# Nanobody design against a gamma carbonic anhydrase family protein

Target, a gamma carbonic anhydrase family protein: MIREFKGKKPVVSDRAFIDDSAVIMGNVIVEENASIWPHAVVRADDAKIIIKEGAAILDKAFIEAPKEVIIGKGSIISHGAIIHGSVIEENVLVGIGAIVLEVNVGKNSIVAAGAVVTRDVEEGSMVAGVPAKKIRDASKEEIEKTKAMAKELLEKAKYLRKEY

Starting nanobody (both chains are numbered sequentially): EVQLQASGGGLVQPGGSLRLSCAASGIDVGINVMSWYRQAPGKQREVVATIVIFGITKYQDSVEGRFTISRDMAKNTVYLQMNSLKPEDTAVYFCNAIDLRNNKEEYWGQGTQVTVSS

In silico complex, binder last:
Amino acid sequence: MIREFKGKKPVVSDRAFIDDSAVIMGNVIVEENASIWPHAVVRADDAKIIIKEGAAILDKAFIEAPKEVIIGKGSIISHGAIIHGSVIEENVLVGIGAIVLEVNVGKNSIVAAGAVVTRDVEEGSMVAGVPAKKIRDASKEEIEKTKAMAKELLEKAKYLRKEY
Amino acid sequence: EVQLQASGGGLVQPGGSLRLSCAASGIDVGINVMSWYRQAPGKQREVVATIVIFGITKYQDSVEGRFTISRDMAKNTVYLQMNSLKPEDTAVYFCNAIDLRNNKEEYWGQGTQVTVSS
């Protein structure tokens, strides 16, 4: 469901996949090959949200923009995660149920499941906990796994896009 | 100026209950990150419960199911309801706030003592 808010309507690429149960509201840009999965909510009531090429917003994730949100190229916002006023750079995996609060998450980083992120995350970092702290660098294998997951999600989205 | 005033501690028998209160001024408990920490004698201070936007809560494993963090936005107050208290819950409890709009500045209340003994 795509909804206008205060005279601003989402601008969605005709090559993006958006499930019928997802809610996209306000000043939202969804670029090509991005995907928004069942029951996700992307609500831009204050500032702009940009979902960059190939990014995936998985089931029941919530994105709100008290300030500008960017979900970087190929990044994955996993099931039930919350992005609040944050910049997620490219090739980031935000784990299941993680909460990211008004920070920058550097490229190739991993936010562990259930983490509450209140500080900026240096690129190539693995962060975990409440509040989240860097526990190590992301491994090469983990960085490549994120890319492989994004590619798999894109292939599934391409299969389903013919219905839009 | 941000101020956090914690209260409600005391002496209680094992299995008992206490409710801690943290009255906040200068910071909105509804939109910032509010936590309860505790520090037992000789131990490091540890997070016990956190409440964030939309009323989402997180708990340390050892207290999950026994403790409940909540807030009253009209009173700008955060609570920690502690049930089924155990001697290992004995600690000084601290209210903590992270101000998301002021460079993630962190604020601490003064502690309130909780003692669980037979």

All structures and binding changes described here are computational predictions, not experimental observations.

## CDR3 beside the target's E102 and T118

The first candidate, I98E/R101Q, greatly reduced predicted binding. In the starting design, the binder's I98 lay against target T118 and its R101 formed a salt bridge with target E102. The mutant could not be placed reliably, and either the new charge at 98 or the lost charge at 101 could have been responsible.

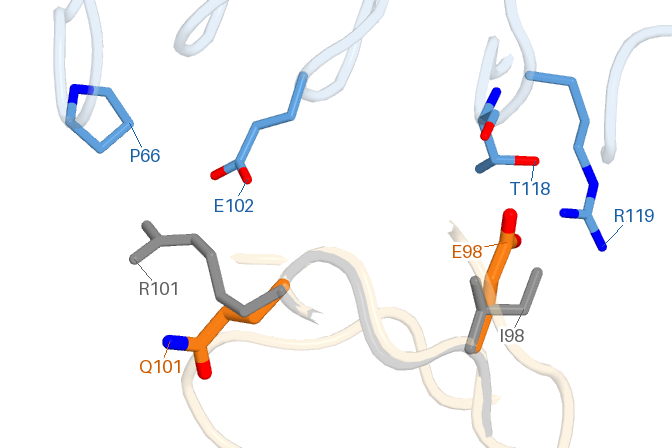
I98E/R101Q overlaid on the earlier pose near target E102 and T118, with old side chains gray, new ones orange and target residues blue. Each close-up shows one of several predicted models, with close polar atoms joined by dashes; the text goes by what most predictions agree on, which may be fewer bonds.

## CDR2 over the target's I99

With I56V, predicted binding was essentially unchanged. The shorter valine still reached target I99, and the binder's K104 gained a hydrogen bond to the backbone of target T118. The starting design remained the baseline, the best design so far, on which each candidate was built.

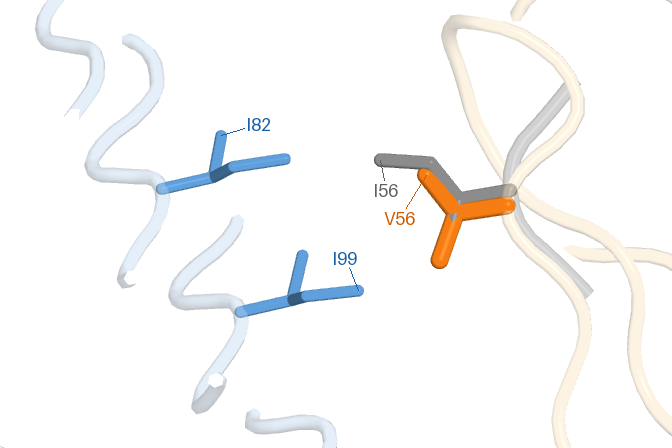
I56V beside target I82 and I99.

I56T was predicted to be severely damaging. The contact with target I99 gave way to an uncertain pose. Threonine is shaped like valine but has a hydroxyl in place of a methyl, so polarity is the likely problem.

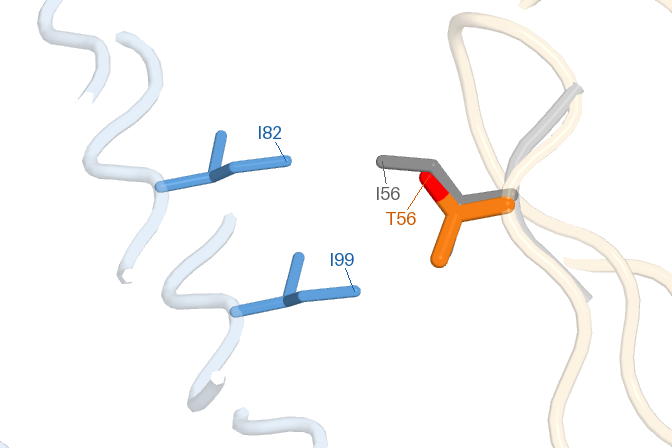
I56T beside target I82 and I99.

## CDR3 along the target's backbone

The predicted effect of I98N/K104P was strongly negative. The binder's K104 had hydrogen-bonded to the backbone of target E102 and, through its own backbone, to target R119. Proline cannot donate hydrogen bonds, and asparagine made position 98 polar; either may explain why no dependable pose emerged.

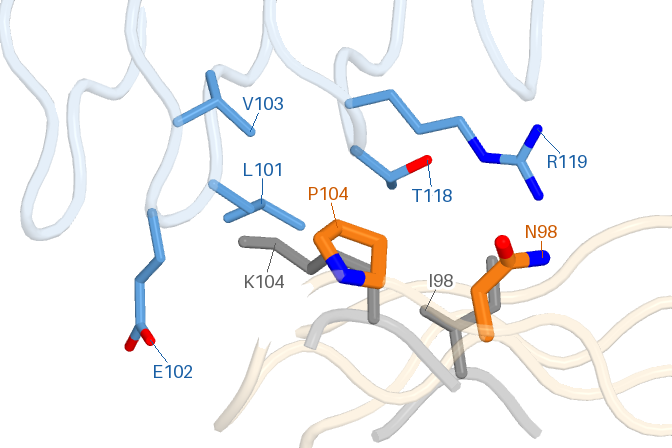
I98N/K104P near target E102, T118 and R119.

## CDR2 across the target's strands and loops

V52Y/I53L sharply reduced predicted binding. Both original residues had touched target L101, and I53 also met target H84. The mutant's placement was uncertain, perhaps because tyrosine was too bulky or leucine branched in an unsuitable place.

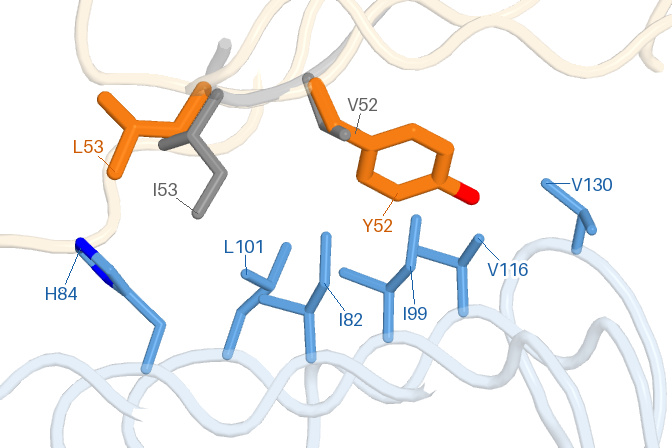
V52Y/I53L overlaid on the earlier pose near target H84, I99 and L101.

F54M/K58L was also predicted to be very damaging. It removed the aromatic ring resting on target F62 and the long, charged side chain lying across target V116 and V130. With no reliable pose, hydrophobicity alone seemed insufficient for this pair of positions.

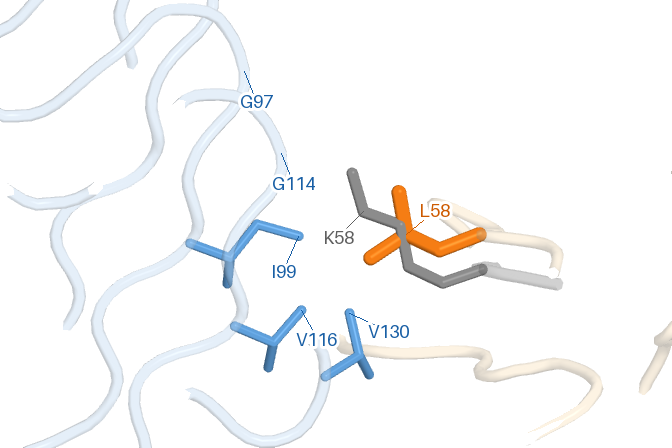
K58L near target V116 and V130.

F54H/K58R improved predicted binding and became the baseline. Histidine kept the contact with target F62 and added a hydrogen bond to target E64. Arginine stayed against target V130 and hydrogen-bonded to the backbone of target G97 and G114, whose carbonyls suit its guanidinium group. The binder's E106 also gained a salt bridge with target R119. This candidate alone could not apportion the credit.

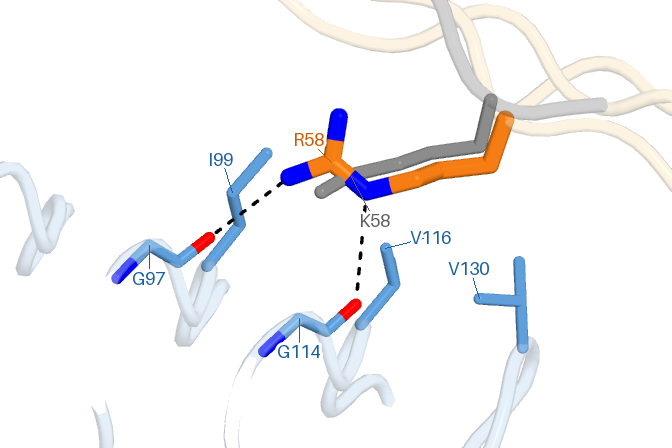
K58R near target G97, G114 and V130.

For I53H/R101K, the predicted effect was strongly negative. Lysine preserved the salt bridge to target E102, and H53 hydrogen-bonded to target H84. However, binder positions 52 and 53 both lost contact with target L101, and the binder's E106 lost its salt bridge. The new hydrogen bond probably did not compensate for the lost hydrophobic packing.

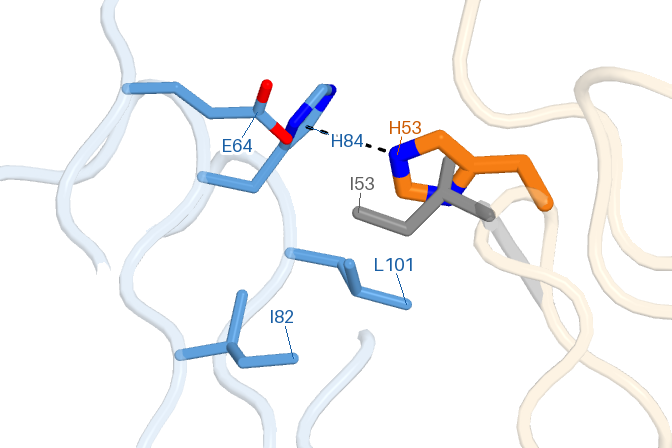
I53H near target H84 and L101.

## The loop contacts of CDR2 and CDR3

R58F/K104F greatly reduced predicted binding. Both original side chains had donated hydrogen bonds to the target's backbone, R58 at G97 and G114, and K104 at E102. Phenylalanine's ring cannot do this, which may be why the complex had no settled arrangement.

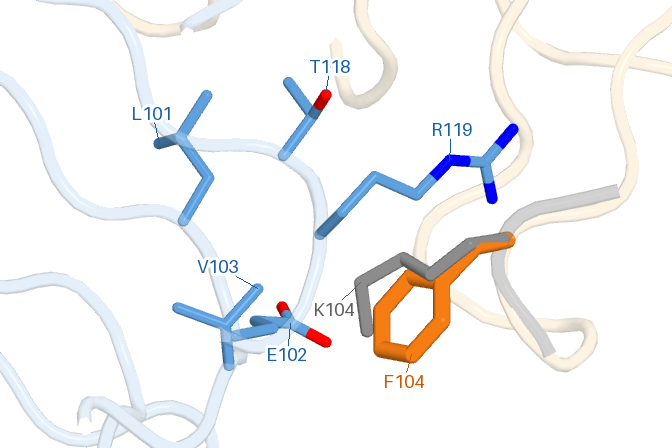
K104F overlaid on the earlier pose near target E102 and R119.

I31T/I98L was predicted to be advantageous and was carried forward. Position 31, in CDR1, made no consistent target contact before or after, and L98 only grazed target T118 and R119, where isoleucine had sat firmly against T118. The binder's K104 gained a hydrogen bond to the backbone of target L101, but the mutated residues' own contacts did not explain the gain.

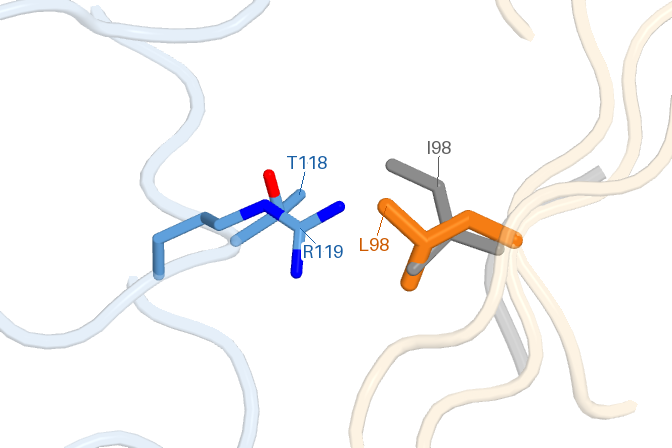
I98L beside target T118 and R119.

The reversion R58K reduced predicted binding. Lysine kept the contacts with target V116 and V130 but lost the hydrogen bond to the backbone of target G97, while the binder's L98 settled against target T118. This single mutation supported a specific role for arginine beyond its positive charge.

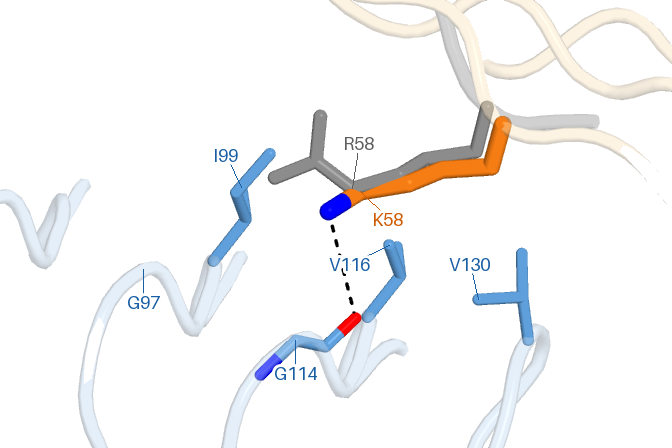
R58K near target G97, V116 and V130.

The predicted effect of R101Y/K104M was heavily negative. It removed the salt bridge to target E102 along with the lysine amine, at a position that had hydrogen-bonded to the backbone of target L101, E102 and T118. The pose became uncertain, suggesting that uncharged side chains suit this acidic, carbonyl-lined site poorly.

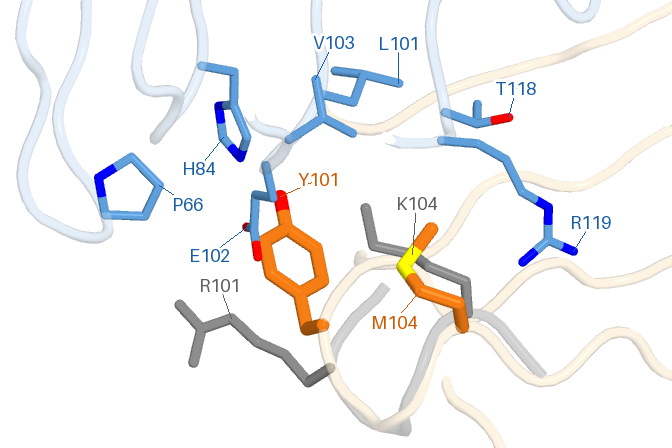
R101Y/K104M overlaid on the earlier pose near target L101, E102 and T118.

L98D/R101Q was predicted to be highly damaging. Aspartate made a hydrogen bond to target T118, but glutamine only brushed target E102, and the salt bridge disappeared. That loss, or the cost of stripping water from the aspartate, may have outweighed the new bond.

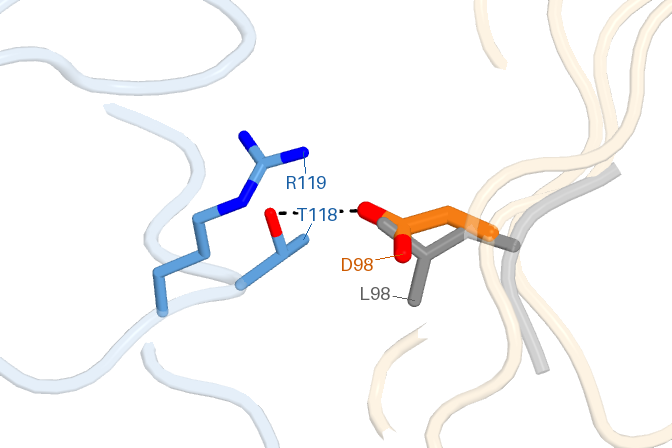
L98D beside target T118 and R119.

## CDR2 from the target's V130 to E64

T50Y reduced predicted binding by a wide margin. Threonine had only skimmed target V130, whereas tyrosine pressed against both V130 and P131. The added contact did not explain the loss, although the ring may have crowded the site.

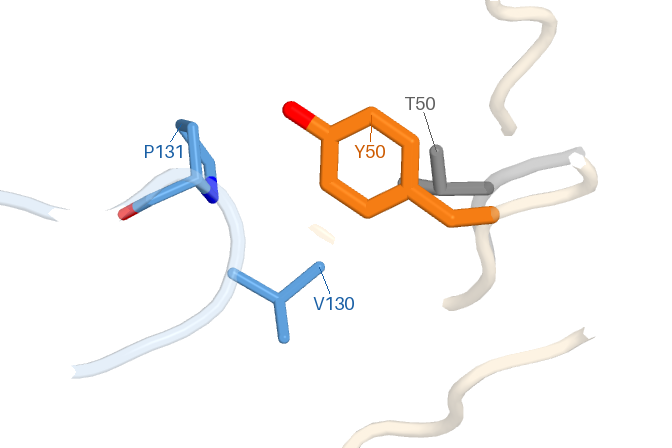
T50Y beside target V130 and P131.

I56R/R58W had a strongly negative predicted effect and left the binder without a trustworthy pose. It put a charge where isoleucine had met target I99 and removed the arginine bonded to the backbone of target G97. Both changes ran against the preferences suggested by I56T and R58K.

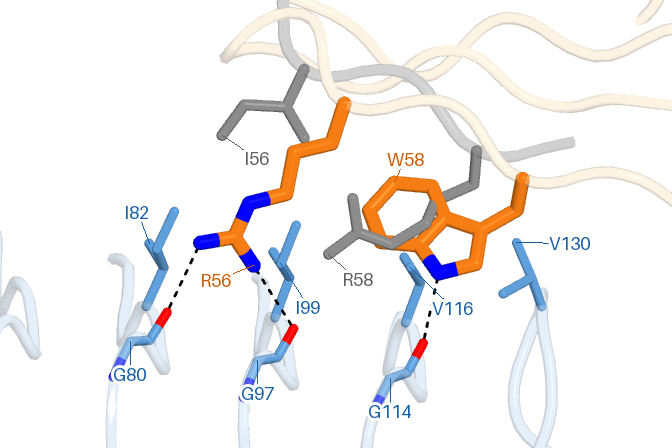
I56R/R58W near target G97, I99 and V130.

H54Y was predicted to be tolerated, with no clear gain, so the baseline kept histidine. Tyrosine retained the hydrogen bond to target E64 and lay against target F62. Either polar ring appeared able to serve here.

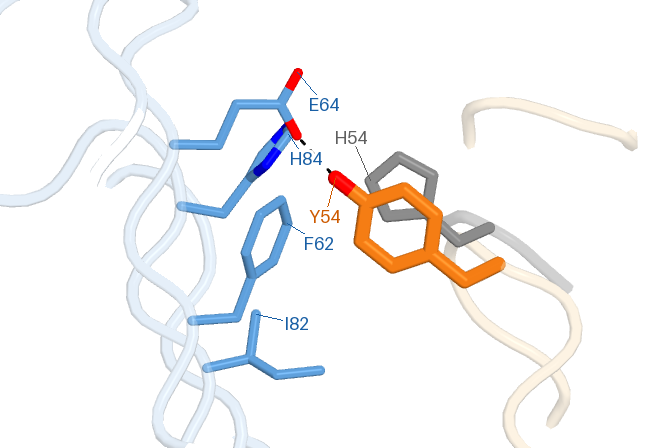
H54Y beside target F62 and E64.

## CDR3 at the target's L101

With L100I, predicted binding improved, and the mutation was kept. Leucine had made only glancing contact with target L101 and E102, whereas isoleucine nestled against L101. The binder's L98 also closed onto target T118, although its E106 lost the salt bridge to target R119. Branching nearer the backbone probably gave a better fit.

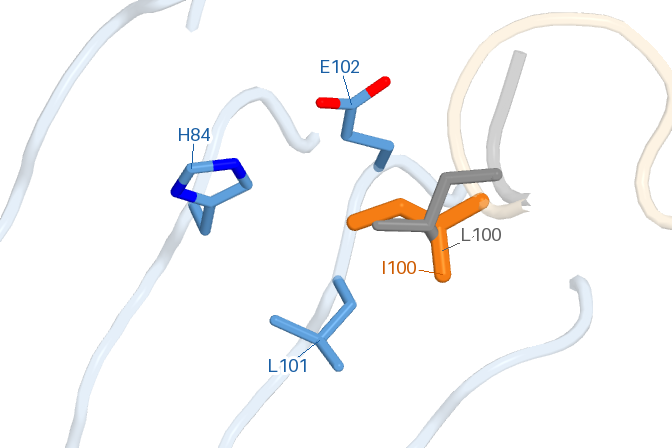
L100I near target L101 and E102.

## The whole interface

The best design carried I31T/F54H/K58R/I98L/L100I. Its predicted binding was greatly improved over the start, with moderate confidence in the modelled interface.

Final nanobody: EVQLQASGGGLVQPGGSLRLSCAASGIDVGTNVMSWYRQAPGKQREVVATIVIHGITRYQDSVEGRFTISRDMAKNTVYLQMNSLKPEDTAVYFCNALDIRNNKEEYWGQGTQVTVSS

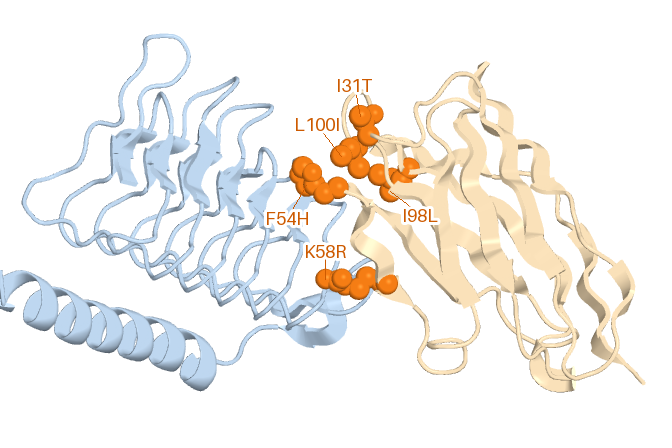
The final complex, with the target pale blue, the binder pale orange and side chains that differ from the start as orange spheres.

The predictions favored compact hydrophobic side chains over the target's I99 and L101: isoleucine or valine at binder position 56 and isoleucine at 100. V52 and I53 completed this patch, and L98 covered target T118, though these positions were never tested alone.

Around that patch, the predictions favored hydrogen-bond donors in the binder: histidine or tyrosine at 54 for target E64, and arginine at 58 for the backbone of target G97 and G114. K104 bonded to the target's backbone at L101, E102 and T118. Every candidate replacing the binder's K104 or R101 fared far worse, but each carried another mutation, and R101's salt bridge was not among the final contacts.

The predictions argued against polarity at binder position 56, tyrosine in place of the small T50, and lysine at 58. Less directly, they disfavored polar residues at 53 and 98 and uncharged ones at 101 and 104.